Side-chain changes in a minibinder against a bacterial avidin family protein

A strand leucine, met by several binder side chains at once, marks the site on this target, a bacterial avidin family protein. Tryptophans and charged loops supply much of the remaining surface. The structures and the direction of each binding change come from computation, with no measurement to confirm them.

Target sequence: MNIEGSWINQNGSTVDFEVDRQGRLAGHYCSRKGRAASGLKYPICGIQNGELVSFHVDWRDAGANLHAITSFTGRCAVDADGHDVIHTVWVLARQFEDEAREKPTQVWNTFLTNSDVFRRNS

Starting binder, 63 residues: NNYLFNLQFILILSSMDKKESKEYVKWVLKDNPGMFSDEQLKQFMKIVKEHAKKKGWTLKDLQ

Folding the sequences together gives this model.
Amino acid sequence: MNIEGSWINQNGSTVDFEVDRQGRLAGHYCSRKGRAASGLKYPICGIQNGELVSFHVDWRDAGANLHAITSFTGRCAVDADGHDVIHTVWVLARQFEDEAREKPTQVWNTFLTNSDVFRRNS
Amino acid sequence: NNYLFNLQFILILSSMDKKESKEYVKWVLKDNPGMFSDEQLKQFMKIVKEHAKKKGWTLKDLQ
Repeated sequence: MNIEGSWINQNGSTVDFEVDRQGRLAGHYCSRKGRAASGLKYPICGIQNGELVSFHVDWRDAGANLHAITSFTGRCAVDADGHDVIHTVWVLARQFEDEAREKPTQVWNTFLTNSDVFRRNS
Repeated sequence: NNYLFNLQFILILSSMDKKESKEYVKWVLKDNPGMFSDEQLKQFMKIVKEHAKKKGWTLKDLQ
């Protein structure tokens, strides 16, 4: 599947993929809400290997750093209606527990995870 | 809701004291970069309420 272009998940967050000839991914992720603030774009990098996709959101841009990474791993598919989807599982990791960046996260309290389904953002 | 979603919270909260639980609840509700829907956060708070009840805490203790 060619994944170039814009995709939206079940929460309204978007990812834009640029895919090179070696299957390397670049582009940006935009979160609908939360600490990442609506409208800011965060860089991604990753890989596509056939129907498999993996990418990382670097929650750092030119003006802000949330000291966090979300890693997505997923598989491309076609749903029952013939629409392209990417089924993913993600892991978010954070470095600090507080906004002042004074309390390093304990290892076991570092992570959050869930499943996201991305659909083409027409 | 998603089985992975529920299981992660049930397991992690079971090992936390009151202070840890309060900090974790804050992280899931507001300190992450918008990873959860409003519906998922409602389900998370149901899990938190059951956790507080099992420990003999109030829900307010964890918020």

The binder's first helix lies along target Leu112, Thr113 and Asn114, and its second reaches target Arg94. The following loop sits against target Trp59, Trp90 and Leu92. Every change is to the binder, and each variant is compared with the current lead, initially the starting design.

Methionine 16 to serine and phenylalanine 36 to serine alter two loops. Met16 grazes target Asn109, while Phe36 rests on target Trp90 and Leu112 and bonds through its backbone to Lys33. The predicted call: far worse. The variant cannot be placed reliably, perhaps for lack of hydrophobic bulk.

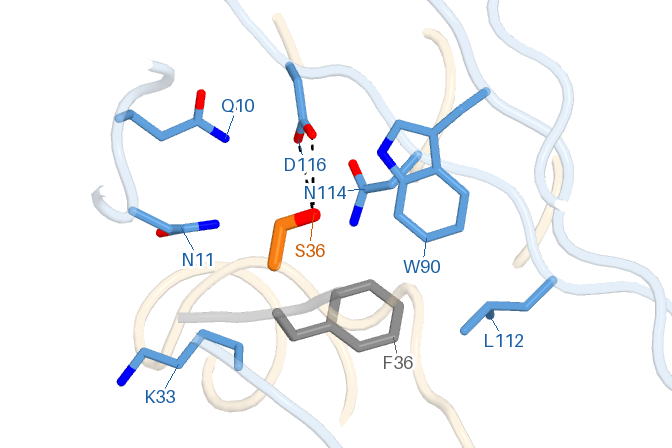
Phenylalanine 36 to serine, old side chain gray and new orange, with target residues including Lys33, Trp90 and Leu112 in blue. Only one of the repeated predictions is pictured each time, with dashes for its possible hydrogen bonds; the text counts only contacts that most of the models share.

Proline 33 to leucine accompanies phenylalanine 36 to glutamate in the same loop. Pro33 touches target Ala36, Trp59 and Leu92, its backbone bonding to Ser31. In the model, the pair likely disfavors complex formation severely. No dependable arrangement emerges; lost rigidity or charge beside nonpolar residues could be responsible.

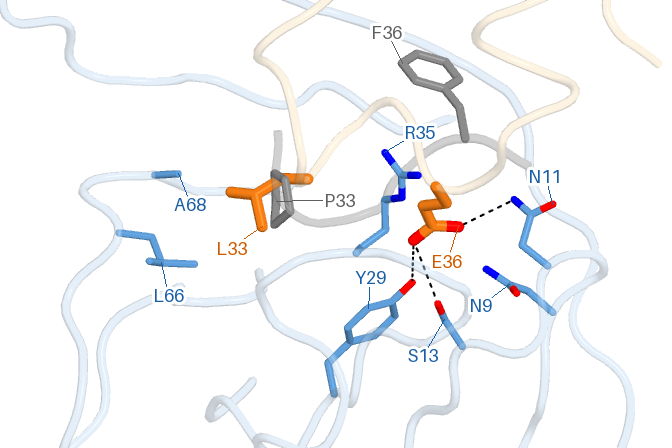
Proline 33 to leucine and phenylalanine 36 to glutamate, with target Asn11, Tyr29 and Leu66.

Phenylalanine 5 to leucine replaces a first-helix ring lying against target Asn114. This variant is predicted to engage the target more strongly than the current lead, and replaces it. Leu5 only skims target Leu112 and Asn114, but binder Gln8, Ile12 and Tyr24 gain contacts with target Leu112, Asn109 and Arg94, respectively. The smaller residue may let the helices settle better, although other contacts lapse.

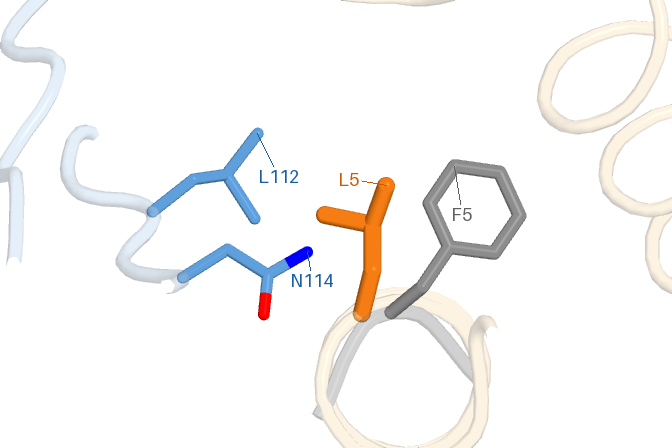
Phenylalanine 5 to leucine near target Leu112 and Asn114, with the old binder overlaid on the new pose.

Glutamine 8 to glutamate comes with leucine 29 to asparagine. First-helix Gln8 touches target Leu112 and Thr113, hydrogen bonding to the latter's backbone; second-helix Leu29 bonds through its backbone to target Arg35. The computed call: far worse. Glu8 keeps its contacts and adds a bond to Thr113, while Asn29 holds none steadily. Partly burying a charge or losing the leucine could be the cost.

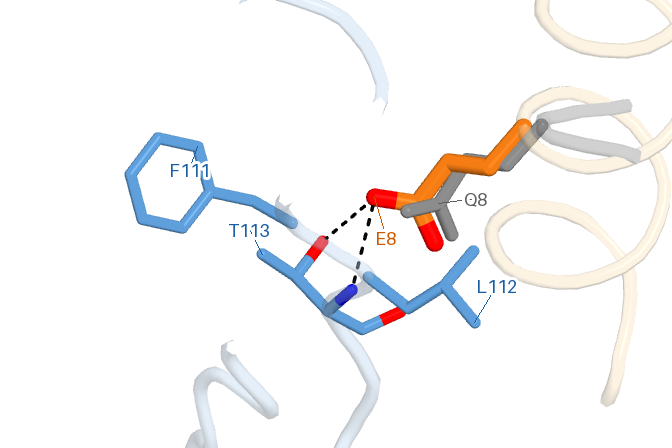
Glutamine 8 to glutamate beside target Phe111, Leu112 and Thr113.

Tyrosine 24 to glutamine changes a second-helix residue resting on target Arg94. As modelled, this likely disfavors complex formation by a wide margin. Gln24 hydrogen bonds to target Arg94 and the Asn109 backbone, while binder Phe9 and Ile12 lose packing. The new bonds apparently cannot replace a broad ring against arginine.

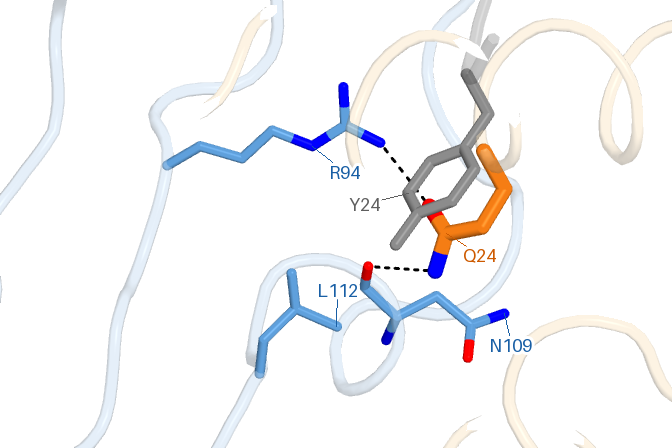
Tyrosine 24 to glutamine with target Arg94, Asn109 and Leu112.

Isoleucine 12 to arginine alters a first-helix contact with target Trp108 and Asn109. The variant is expected to engage less strongly than the current lead. Arg12 bonds to the backbone of target Trp108 and Phe111, but binder Gln8 and Phe9 leave target Leu112, suggesting that the long, charged chain unsettles nearby packing.

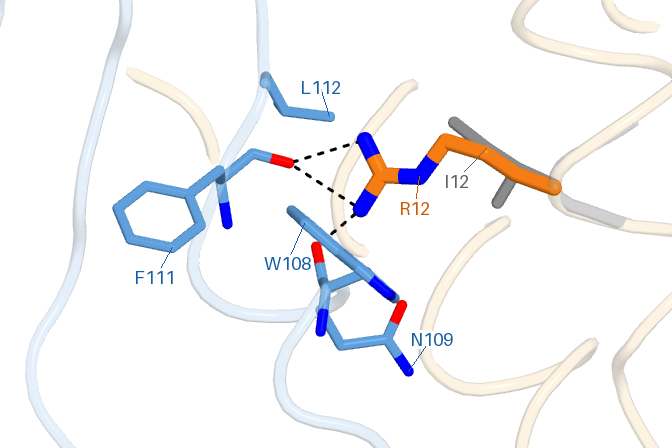
Isoleucine 12 to arginine near target Trp108 and Phe111, with the old binder overlaid on the new pose.

Isoleucine 12 to threonine revisits that contact, alongside proline 33 to glycine. Pro33 now lies against target Trp59, Leu66 and Leu92. The predicted call: far worse. The model finds no trustworthy placement. Both changes remove nonpolar surface, and glycine may also loosen the loop.

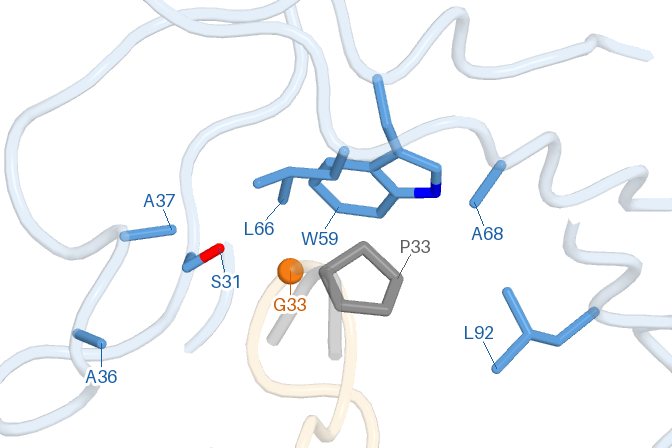
Proline 33 to glycine among target Trp59, Leu66 and Leu92.

Methionine 16 to leucine and phenylalanine 36 to histidine replace residues that respectively brush target Asn109 and rest on Leu112. By computation, the pair likely disfavors complex formation heavily. The bound position is uncertain; histidine may be too polar here, though its effect is not isolated.

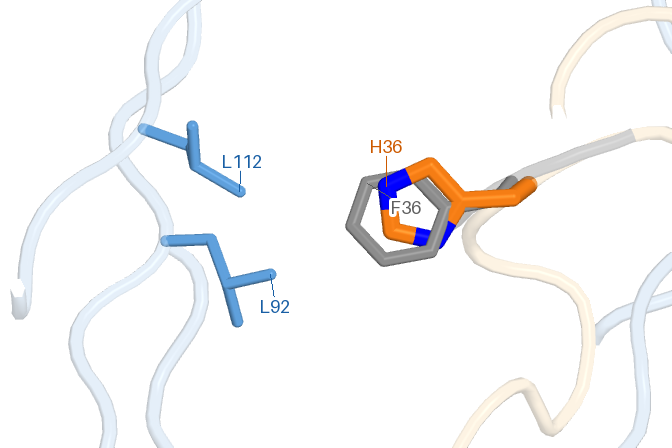
Phenylalanine 36 to histidine near target Leu92 and Leu112, with the variant overlaid on the earlier pose.

Lysine 19 to tryptophan and glutamate 23 to lysine fall in the second helix. Lys19 has no lasting contact, and Glu23 grazes target Arg101. The variant is predicted to engage more strongly and becomes the current lead. Trp19 finds no steady partner, Lys23 brushes target Glu97, Asp98 and Lys103, and binder Met16 gains target Trp108. Positive charge may suit this largely acidic loop, but neither change is tested alone.

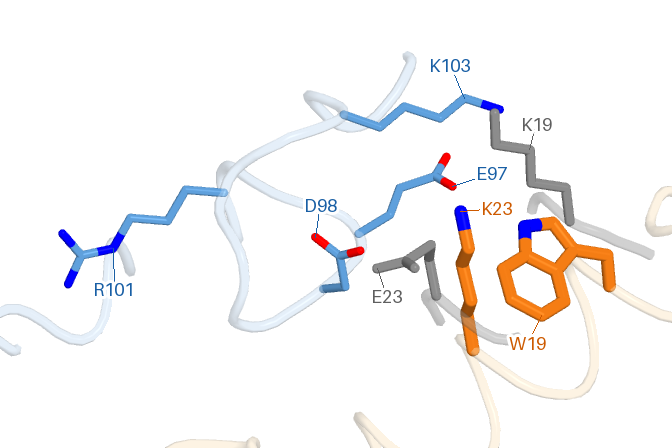
Lysine 19 to tryptophan and glutamate 23 to lysine, with target Glu97, Asp98, Arg101 and Lys103.

Glutamine 8 to tyrosine changes the residue touching target Leu112 and bonding to the Thr113 backbone. The modelled call: far worse. Tyr8 retains only packing against Thr113, and the binder shifts. The ring probably fits poorly where the slimmer amide reaches the strand.

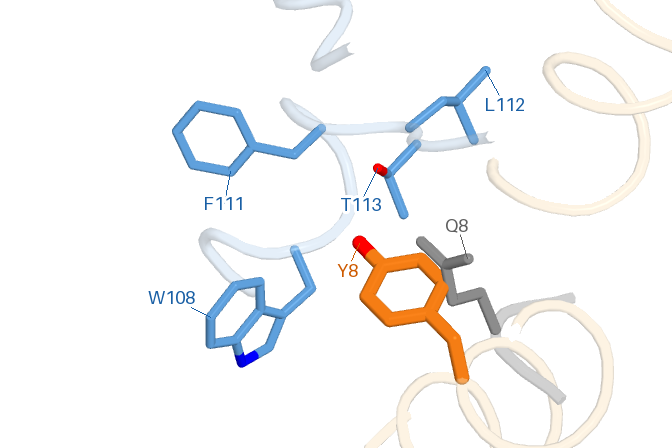
Glutamine 8 to tyrosine beside target Trp108, Leu112 and Thr113.

Serine 15 to histidine joins asparagine 32 to glycine. First-helix Ser15 touches target Trp108, and loop residue Asn32 shares a backbone hydrogen bond with target Arg35. The pair likely favors complex formation in the prediction, and both changes enter the current lead. His15 stays on Trp108, Gly32 loses the bond, and binder Pro33 trades its bond to target Ser31 for contact with Ala68. A ring against tryptophan or a more pliable turn could explain the gain.

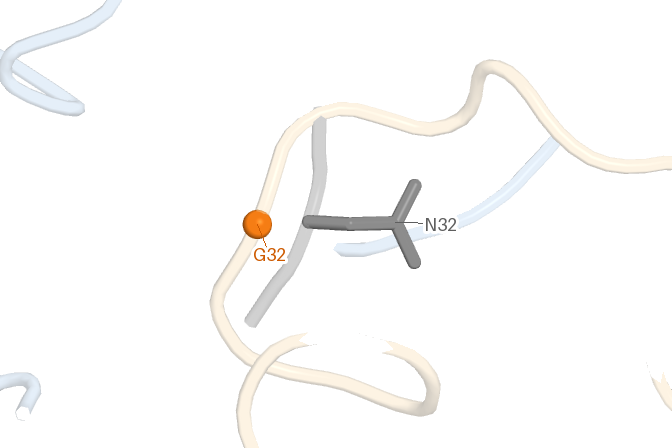
Asparagine 32 to glycine, with no target residue near enough to draw.

Leucine 4 to alanine and leucine 5 to histidine alter residues that both skim the target strand around Thr113. The predicted call: far worse. Ala4 has no steady contact, while His5 settles against target Thr113 and Asn114. The contacts do not explain so large a drop.

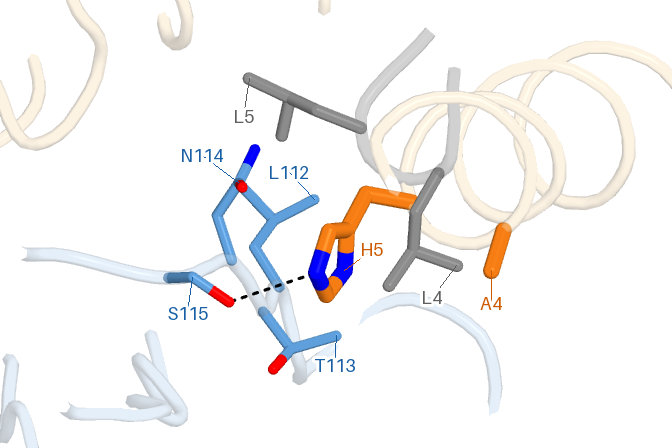
Leucine 4 to alanine and leucine 5 to histidine, with target Leu112, Thr113 and Asn114.

Phenylalanine 9 to tyrosine comes with isoleucine 12 to serine. First-helix Phe9 rests on target Leu112, while Ile12 now only brushes target Trp108 and nearby residues. As computed, the pair likely disfavors complex formation greatly. Tyr9 keeps Leu112 and bonds to target Asn114 and the Thr113 backbone, and Ser12 bonds to the Trp108 backbone. The binder shifts, possibly to satisfy the new hydroxyls at the expense of fit.

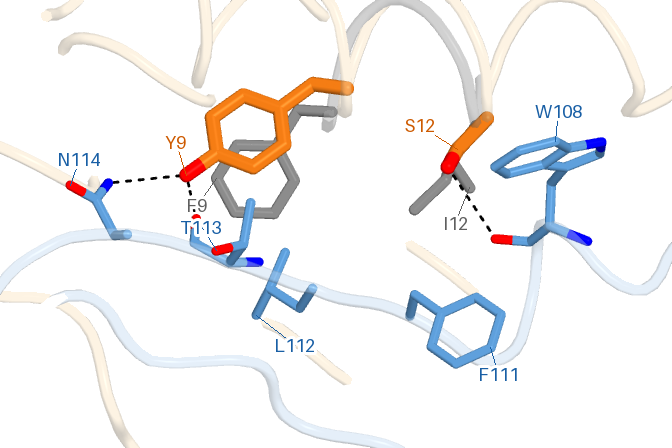
Phenylalanine 9 to tyrosine and isoleucine 12 to serine near target Trp108, Leu112 and Asn114, with the old binder overlaid on the new pose.

Leucine 4 to histidine and phenylalanine 36 to glutamate replace a light contact with target Thr113 and a firmer one with Leu112. The variant is predicted to engage far less strongly than the current lead. The binder moves, His4 grazes target Asn114, and Glu36 bonds to target Asn9, Ser13 and Tyr29 near Asp116. Repulsion and lost packing may outweigh those bonds.

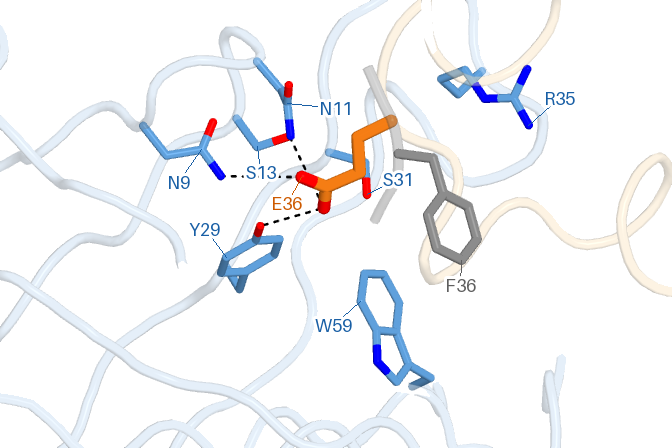
Phenylalanine 36 to glutamate among target Asn9, Asn11, Ser13 and Tyr29.

Phenylalanine 9 to asparagine accompanies glycine 34 to alanine. Phe9 covers target Leu112, and the loop backbone at Gly34 bonds to target Ser31. The computed call: far worse. Asn9 hardly reaches Leu112, and Ala34 exchanges the bond for contact with target Arg35. Either loss could matter.

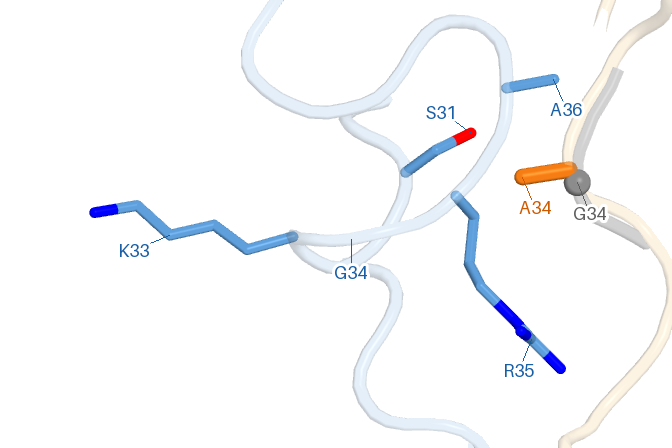
Glycine 34 to alanine beside target Ser31, Lys33 and Arg35.

Glycine 34 to alanine pairs with serine 37 to arginine, altering loop contacts with target Ser31 and Asn11, respectively. In the model, this likely disfavors complex formation sharply. No reliable complex results, perhaps because the loop lacks room for larger side chains.

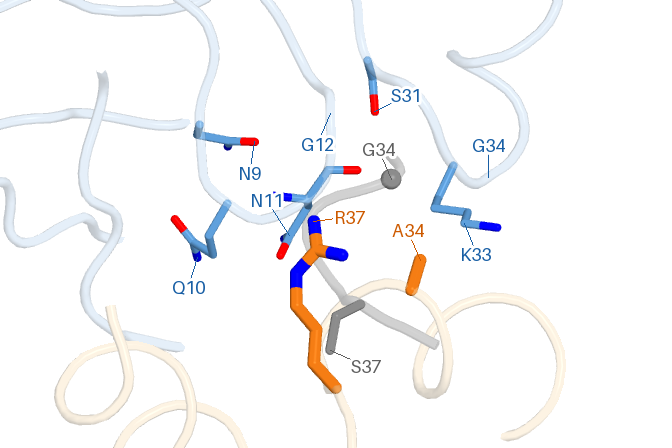
Glycine 34 to alanine and serine 37 to arginine near target Asn11 and Ser31, with the variant overlaid on the earlier pose.

The best design carries phenylalanine 5 to leucine, serine 15 to histidine, lysine 19 to tryptophan, glutamate 23 to lysine and asparagine 32 to glycine. Its predicted binding is far better than the starting design's, and its interface is modelled with confidence.

Final sequence: NNYLLNLQFILILSHMDKWESKKYVKWVLKDGPGMFSDEQLKQFMKIVKEHAKKKGWTLKDLQ

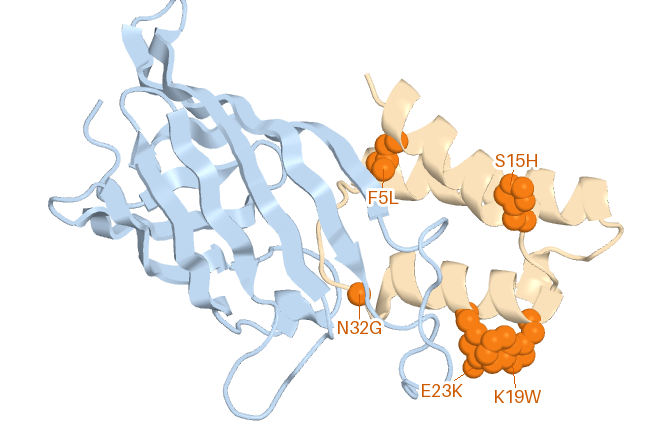
The final complex, with the target pale blue, the binder pale orange and side chains that differ from the start as orange spheres.

The predictions favor nonpolar cover for target Leu112 from binder Phe9, Trp27 and Phe36, with a neutral amide at position 8 reaching the target Thr113 backbone. They favor a ring at binder position 24 against target Arg94, and leucine over phenylalanine at position 5. Binder Pro33 and Met35 supply hydrophobic contact around target Trp59, although Met35, like Trp27, is never varied. Paired changes lend weaker support to histidine at 15 beside target Trp108, lysine at 23 near the acidic loop, and glycine at 32 and 34.

The predictions disfavor arginine at binder position 12, tyrosine at 8, and every tested combination that replaces Pro33 or makes position 9 or 36 more polar. The trade to avoid is giving up close packing for extra hydrogen bonds, which repeatedly accompanies weaker predicted binding.